# Editing a minibinder against a Sphingomonadales acyl-CoA thioesterase

The starting design was a 76-residue helical minibinder that sat with its fourth helix against a mostly helical patch of an acyl-CoA thioesterase from Sphingomonadales. All structures and binding effects described here were computed, and would need experiments to confirm them.

Target sequence: MARPDPALLDPARYPFHHTITTRFSDVDPNQHLNNVALAAMMEDGRVRFNVGMGMRVALGQRRAMVASMGIEYLSEGHFPGPVEVFCAIEAVGRTSWTIVQVLMQEGRAVAFARSIIVSIADGRPAPVPDDFRAELTGAWSLRP

Starting binder sequence: MINFSEKEKETIRRGIRKFLKDKFGIDASDELVEEIVDFVSENGDDDLYEFIKNQKGDEPPGGLRILIRRYLKENS

On the binder's fourth helix, Ile66 nestled among target residues Gly54, Val57, Ala58, Asp131, Phe132 and Glu135, with Leu67 beside it against the target's Val57. Binder Arg65 formed a salt bridge with target Glu135, and binder Arg69 lay against target Asp131 and Ala134. Binder Arg70 paired with that same aspartate while hydrogen bonding to the target backbone at Val57 and Ala58.

Outside that helix, the binder's Asp45 also hydrogen bonded to the backbone of target Val57. From the third helix, Asp47 met the target's Val51 and Arg56, and Phe51 rested on the target's Val51 and Gly52. This design was the first baseline, meaning the best design so far, from which each mutant was made and against which it was judged.

## 1. Glutamate in place of Arg65

With glutamate in place of the binder's Arg65, predicted affinity was far lower. The arginine had lain along the target's Glu135 and formed a salt bridge with it, whereas the mutant could not be placed reliably on the target. Reversing the charge probably turned an attraction into a repulsion between carboxylates.

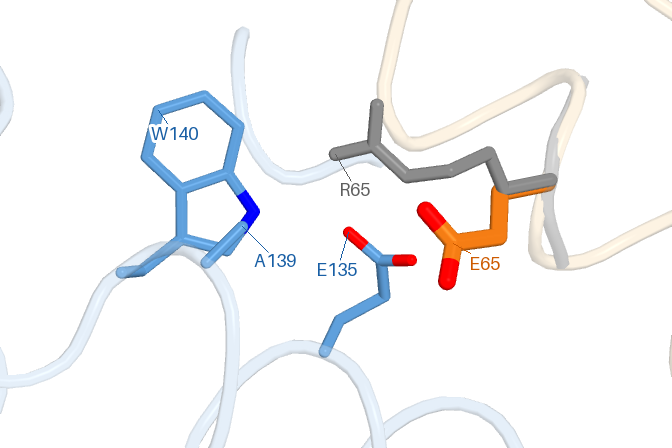
Glutamate (orange) in place of Arg65 (gray), overlaid on the earlier design's pose, with target Glu135, Ala139 and Trp140 in blue. Throughout, dashed lines are the polar contacts of just the one model drawn; a bond that most other predictions lack is treated as absent in the text.

## 2. Leucine in place of Arg70

Leucine in place of the binder's Arg70 made a much poorer predicted binder. Arginine had tied together separate stretches of the target, reaching the backbone of Val57 and Ala58 as well as the side chain of Asp131. No dependable bound arrangement emerged for the mutant. A leucine side chain has neither a charge nor hydrogen bond donors, which likely accounted for the loss.

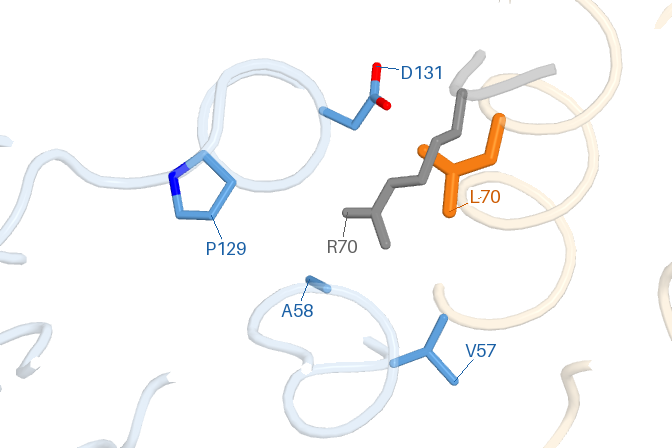
Leucine in place of Arg70, with target Val57, Ala58, Pro129 and Asp131.

## 3. Leucine in place of Ile12

Predicted affinity was about the same with leucine in place of Ile12, in the binder's first helix. Neither side chain made lasting contact with the target. Exchanging hydrophobic residues of equal size away from the interface presumably disturbed little, and the edit was not kept.

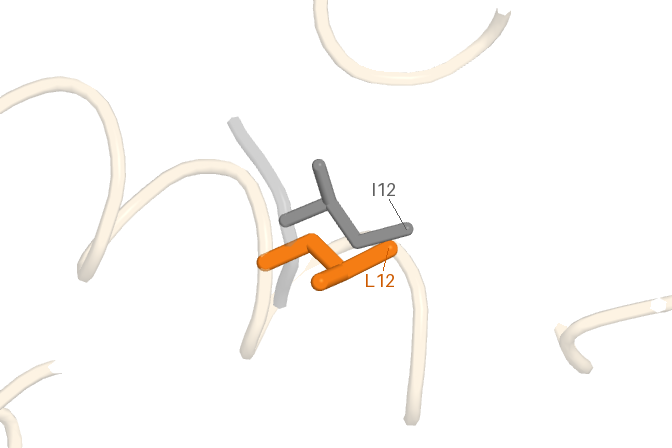
Leucine in place of Ile12, with no target residue near enough to be drawn.

## 4. Leucine in place of Asp45

The mutant with leucine in place of Asp45, in the loop before the binder's third helix, was expected to be a weaker binder. Aspartate had touched the target's Val57 and hydrogen bonded to its backbone. Leucine leaned on target Arg56 and Val57 without that bond, and binder Arg69 lost contact with target Ala134. The nonpolar contact apparently did not make up for the polar one it replaced.

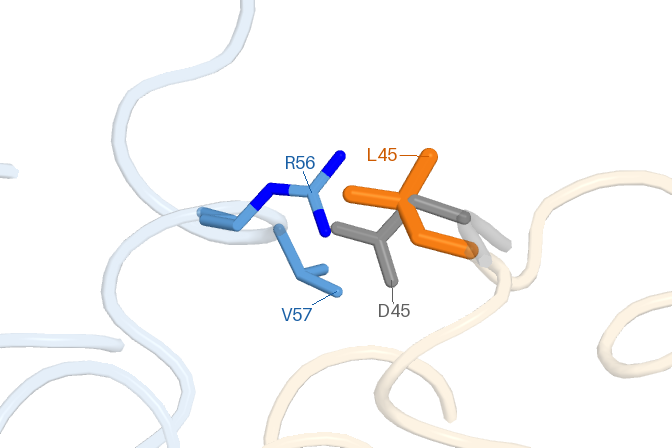
Leucine in place of Asp45, beside target Arg56 and Val57.

## 5. Phenylalanine in place of Tyr49

Phenylalanine in place of Tyr49, in the binder's third helix, lowered predicted affinity. Neither ring engaged the target consistently. Elsewhere, binder Gly62 gained a backbone hydrogen bond with target Gly52, while binder Arg69 came away from target Ala134. These shifts did not clearly explain why removing a hydroxyl hurt, and the starting design remained the baseline.

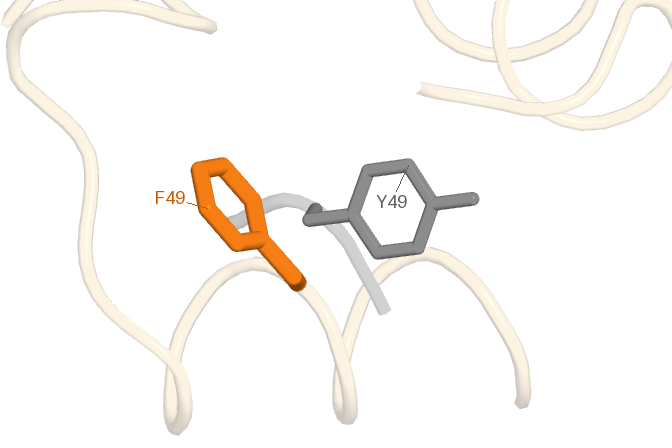
Phenylalanine in place of Tyr49, with no target residue close enough to show.

## 6. Alanine in place of Phe51

Alanine in place of Phe51, also in the binder's third helix, gave a far better predicted binder. The phenyl ring had rested on the target's Val51 and Gly52, and alanine kept no regular contact with the target. Binder Gly62 gained a backbone-to-backbone hydrogen bond with target Gly52, and binder Arg69 lost its contact with target Ala134.

One reading is that the bulky ring had kept the surfaces from settling together. The new hydrogen bond was unlikely to be the whole reason, because it also appeared in the previous mutant, whose predicted affinity fell. Ala51 was carried forward in the new baseline.

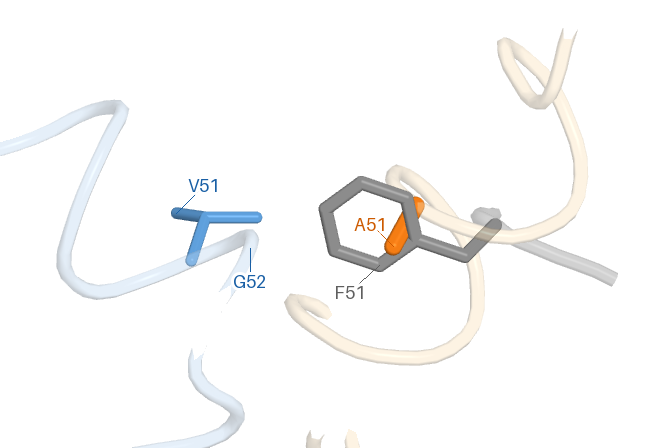
Alanine in place of Phe51, with target Val51 and Gly52.

## 7. Leucine in place of Arg65

With leucine in place of Arg65 on its fourth helix, the design was expected to be a much weaker binder than the new baseline. Leucine still lay against the target's Glu135 but could not form the salt bridge. Binder Ile66 picked up target Phe132, and binder Arg69 picked up target Ala134 and Glu135, while binder Arg70 stopped packing against target Ala58. Together with the glutamate mutant, this suggested that the position needed its positive charge, and that touching the acid was not enough.

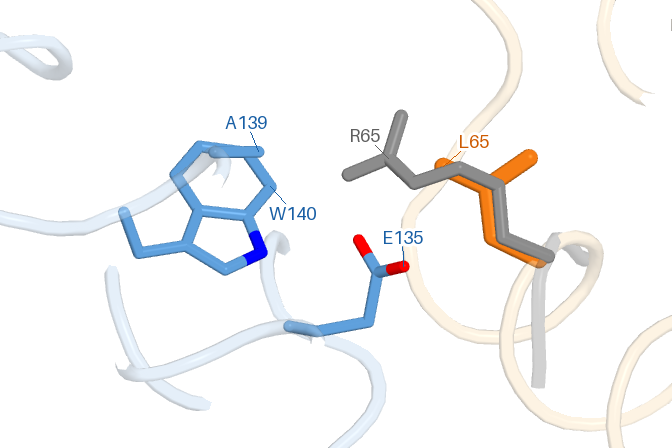
Leucine in place of Arg65, shown with target Glu135, Ala139 and Trp140.

## 8. Lysine in place of Arg70

Predicted affinity was lower with lysine in place of the binder's Arg70. Lysine preserved the salt bridge to target Asp131 and touched target Val57, but the hydrogen bonds to the backbone of Val57 and Ala58 were gone. Binder Asp45 also lost its bond to that backbone. New contacts, from binder Ile66 to target Phe132 and a salt bridge from binder Arg69 to target Glu135, did not compensate.

Charge seemed to be only part of the job here. Arginine's broad guanidinium group can donate hydrogen bonds to well-separated partners at once, which is harder for lysine's compact amino group.

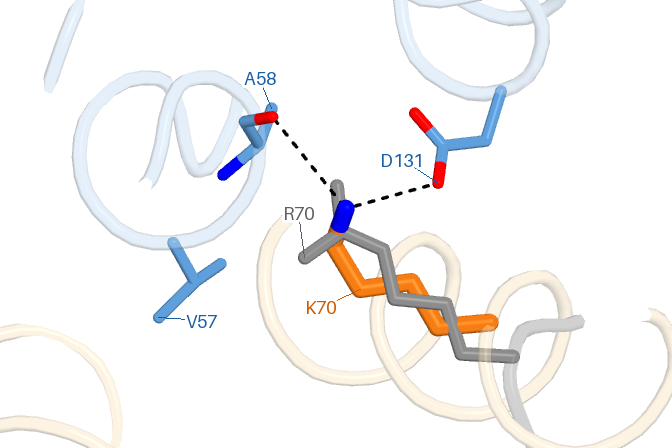
Lysine in place of Arg70, with target Val57, Ala58 and Asp131.

## 9. Lysine in place of Ile66

Lysine in place of the binder's Ile66 produced a far poorer predicted binder. In the baseline, isoleucine fitted among the target's Gly54, Ala58, Asp131 and Glu135, and with lysine the model found no convincing way to seat the binder. The nearby acids might seem to invite a positive charge, but this position lay in the middle of the interface, where stripping water from an amino group probably cost too much.

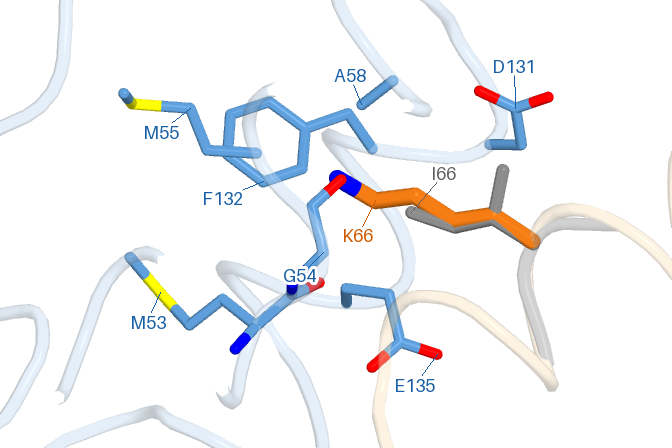
Lysine in place of Ile66, overlaid on the earlier design's pose, with target Met53, Gly54, Met55, Ala58, Asp131, Phe132 and Glu135.

## 10. Glutamate in place of Pro61

Predicted affinity dropped sharply with glutamate in place of Pro61, in the loop leading into the binder's fourth helix. Both residues only grazed the target's Gly52, so direct contacts did not explain the result. Proline restricts the backbone, and it may have held the loop in a shape that positioned the helix.

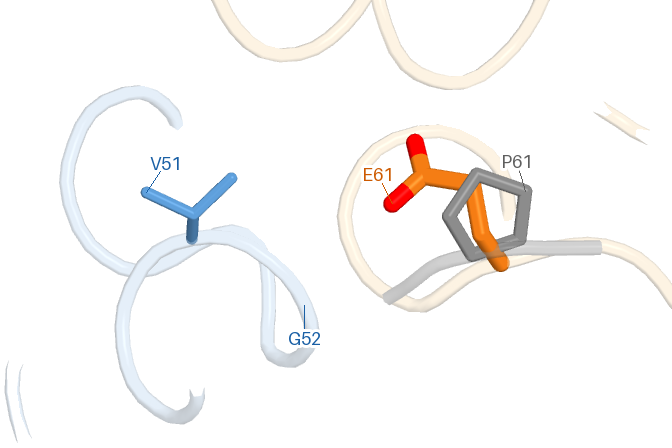
Glutamate in place of Pro61, near target Val51 and Gly52.

## 11. Lysine in place of Arg69

Lysine in place of Arg69, on the binder's fourth helix, left predicted affinity essentially unchanged. Arginine had rested on target Asp131, whereas lysine just brushed target Ala134 and Glu135. Packing was also lost between binder Ile66 and target Asp131, and between binder Arg70 and target Ala58. Another long, positive side chain appeared adequate beside this acidic stretch, but the baseline kept its arginine.

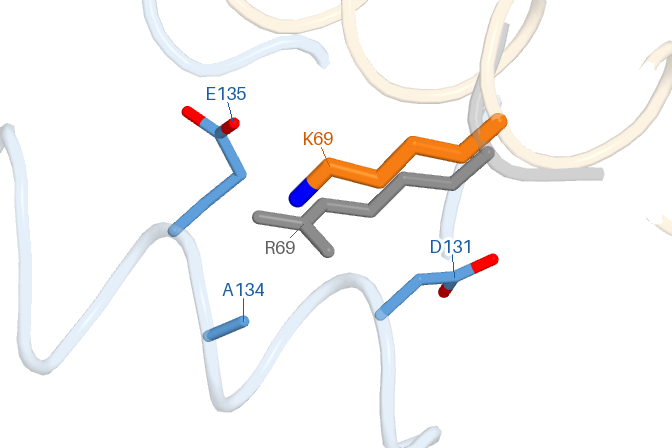
Lysine in place of Arg69, with target Asp131, Ala134 and Glu135.

## 12. Tyrosine in place of Ile66

The mutant carrying tyrosine in place of Ile66 was expected to be a far weaker binder. Isoleucine's fit against the target's Gly54, Ala58, Asp131 and Glu135 gave way to an uncertain placement of the whole binder. The long, rigid ring was probably too large for the space. Read alongside the lysine mutant, this pointed to a site suited to a compact, nonpolar side chain.

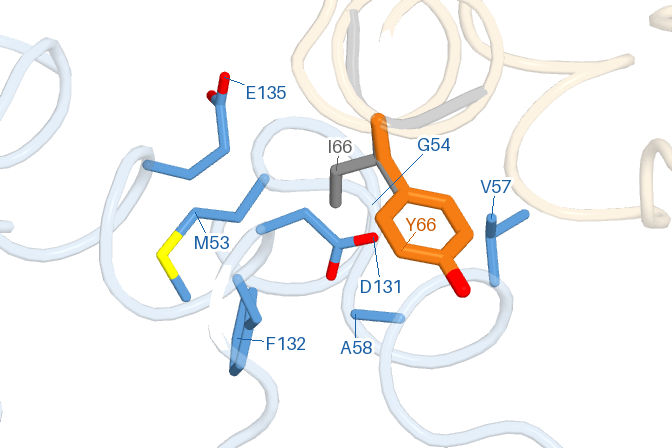
Tyrosine in place of Ile66, overlaid on the earlier design's pose, with target Met53, Gly54, Val57, Ala58, Asp131, Phe132 and Glu135.

## 13. Valine in place of Arg69

Valine in place of the binder's Arg69 sent predicted affinity much lower. Valine hardly reached target Asp131, which arginine had lain against, and binder Ile66 also lost contact with that aspartate. The lysine mutant had given up the same packing without harm, so the likelier causes were the missing positive charge or the poor fit of a beta-branched residue in a helix.

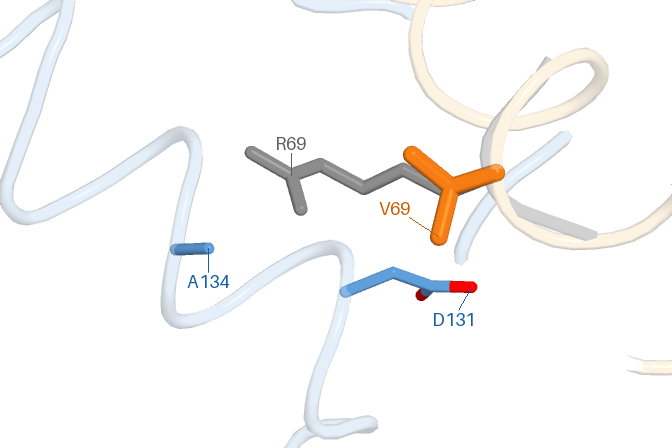
Valine in place of Arg69, beside target Asp131 and Ala134.

## 14. Isoleucine in place of Arg70

With isoleucine in place of Arg70, the design was a much poorer predicted binder. The hydrogen bonds to target Val57 and Ala58 disappeared, and the salt bridge with target Asp131 shrank to a glancing touch. Binder Ile66 lost that aspartate too. The binder's Lys73 formed its own salt bridge with it, but pairing the charge from another position evidently could not replace everything arginine had done.

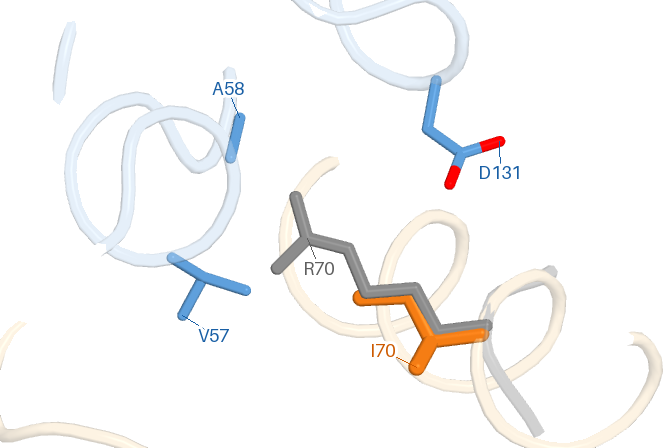
Isoleucine in place of Arg70, with target Val57, Ala58 and Asp131.

## 15. Tyrosine in place of Arg70

Tyrosine in place of the binder's Arg70 gave far lower predicted affinity. No trustworthy complex was obtained, so there were no new contacts to inspect. Tyrosine's hydroxyl can donate a hydrogen bond, but the neutral, stiff side chain presumably could not link the target's Asp131 to the backbone of Val57 and Ala58 as arginine had.

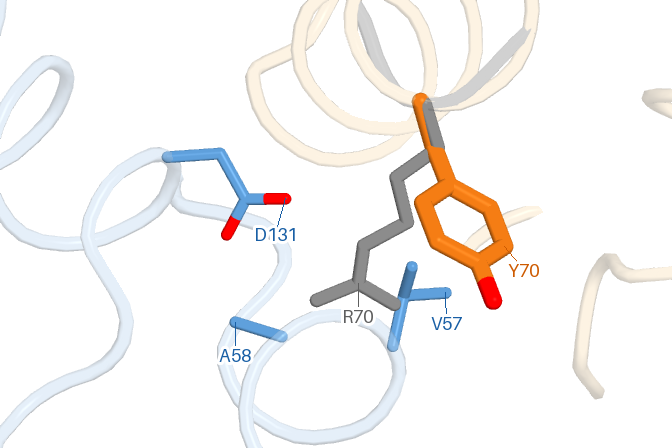
Tyrosine in place of Arg70, overlaid on the earlier design's pose, with target Val57, Ala58 and Asp131.

## 16. Isoleucine in place of Leu67

The mutant with isoleucine in place of Leu67, on the binder's fourth helix, was expected to bind about as well as the baseline. Both side chains sat against the target's Val57. This hydrophobic contact seemed indifferent to where the side chain branched, and leucine stayed.

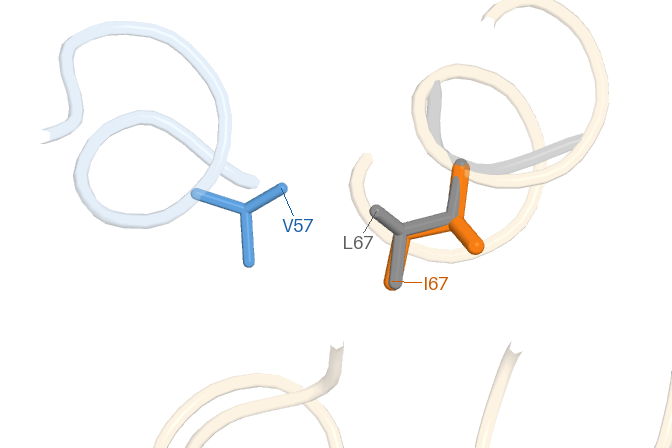
Isoleucine in place of Leu67, next to target Val57.

## 17. Phenylalanine in place of Gly62

Phenylalanine in place of Gly62, at the start of the binder's fourth helix, made a far poorer predicted binder. Glycine had come close enough for a backbone hydrogen bond with the target's Gly52, while the mutant had no well-defined position on the target. Where backbones approached so closely, there was probably no room for an aromatic ring.

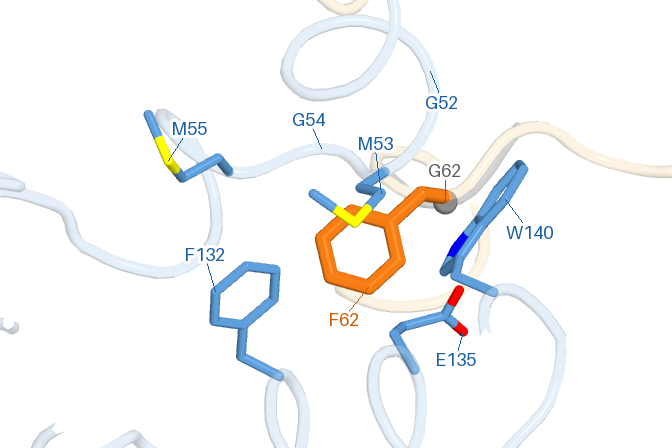
Phenylalanine in place of Gly62, overlaid on the earlier design's pose, with target Gly52, Met53, Gly54, Met55, Phe132, Glu135 and Trp140.

## 18. Alanine in place of Gly62

With alanine in place of Gly62, the design was expected to be a stronger binder. Where glycine had hydrogen bonded to target Gly52, alanine tucked against the target's Met53 and Trp140. Binder Arg69 also regained contact with target Ala134, and binder Lys73 formed a salt bridge with target Asp130.

A methyl group plausibly filled a small hydrophobic recess that could not take phenylalanine. Alanine also favors a helix more than glycine does, which may have helped. Ala62 joined Ala51 in the baseline.

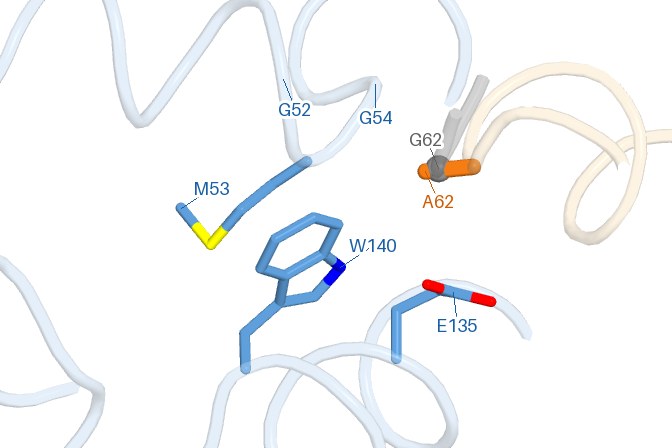
Alanine in place of Gly62, with target Gly52, Met53, Gly54, Glu135 and Trp140.

## 19. Valine in place of Asn43

Valine in place of Asn43, in the binder's second helix, made no appreciable difference to predicted affinity. Either residue only skimmed the target's Val57, although binder Ile66 lost its contact with that valine in the mutant. The position was probably too peripheral for added hydrophobicity to pay, and the edit was dropped.

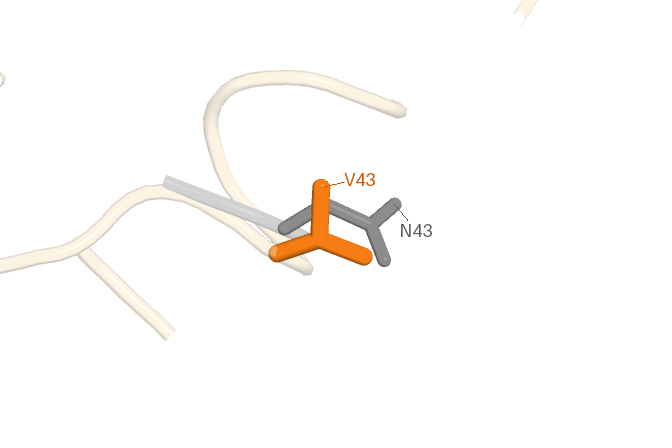
Valine in place of Asn43, with no target residue near enough to appear.

## The final design and what the target favors

The best design carried alanine in place of both Phe51 and Gly62. It was a far better predicted binder than the starting design, and its interface was modelled with confidence.

Final binder sequence: MINFSEKEKETIRRGIRKFLKDKFGIDASDELVEEIVDFVSENGDDDLYEAIKNQKGDEPPAGLRILIRRYLKENS

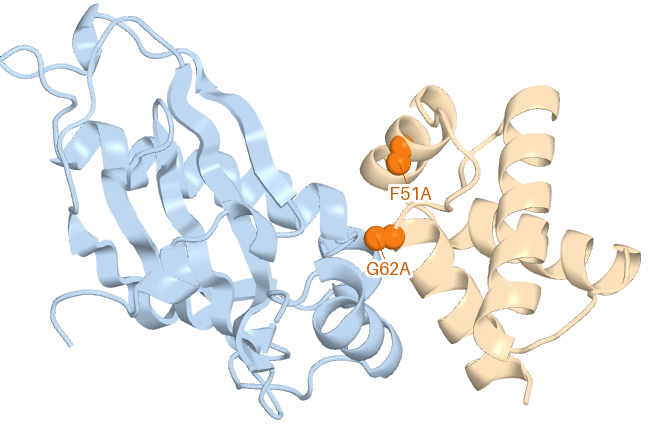
The whole final complex, with the target pale blue, the binder pale orange and the changed side chains, Ala51 and Ala62, as orange spheres.

The predictions favored a fourth helix with a compact hydrophobic center flanked by positive charges. The binder's Ile66 supplied that center, supported by leucine or isoleucine at position 67 against target Val57. Binder Arg65 paired with target Glu135, and binder Arg70 linked target Asp131 to the backbone of Val57 and Ala58, a role even lysine filled only partly. Binder position 69 accepted arginine or lysine.

Around that center, the predictions preferred alanine at binder position 51 and at position 62, where it met the target's Met53 and Trp140. They also favored keeping the binder's Asp45, which in the final design bonded to the backbone of target Val57 and paired with target Arg56. The binder's Pro61 and Tyr49 looked worth keeping despite little or no direct contact, though each was tested with only one replacement.

The edits to avoid, by these predictions, were bulky rings at binder positions 51, 62 and 66, a buried charge at 66, and uncharged or acidic replacements for the arginines facing the target's Asp131 and Glu135.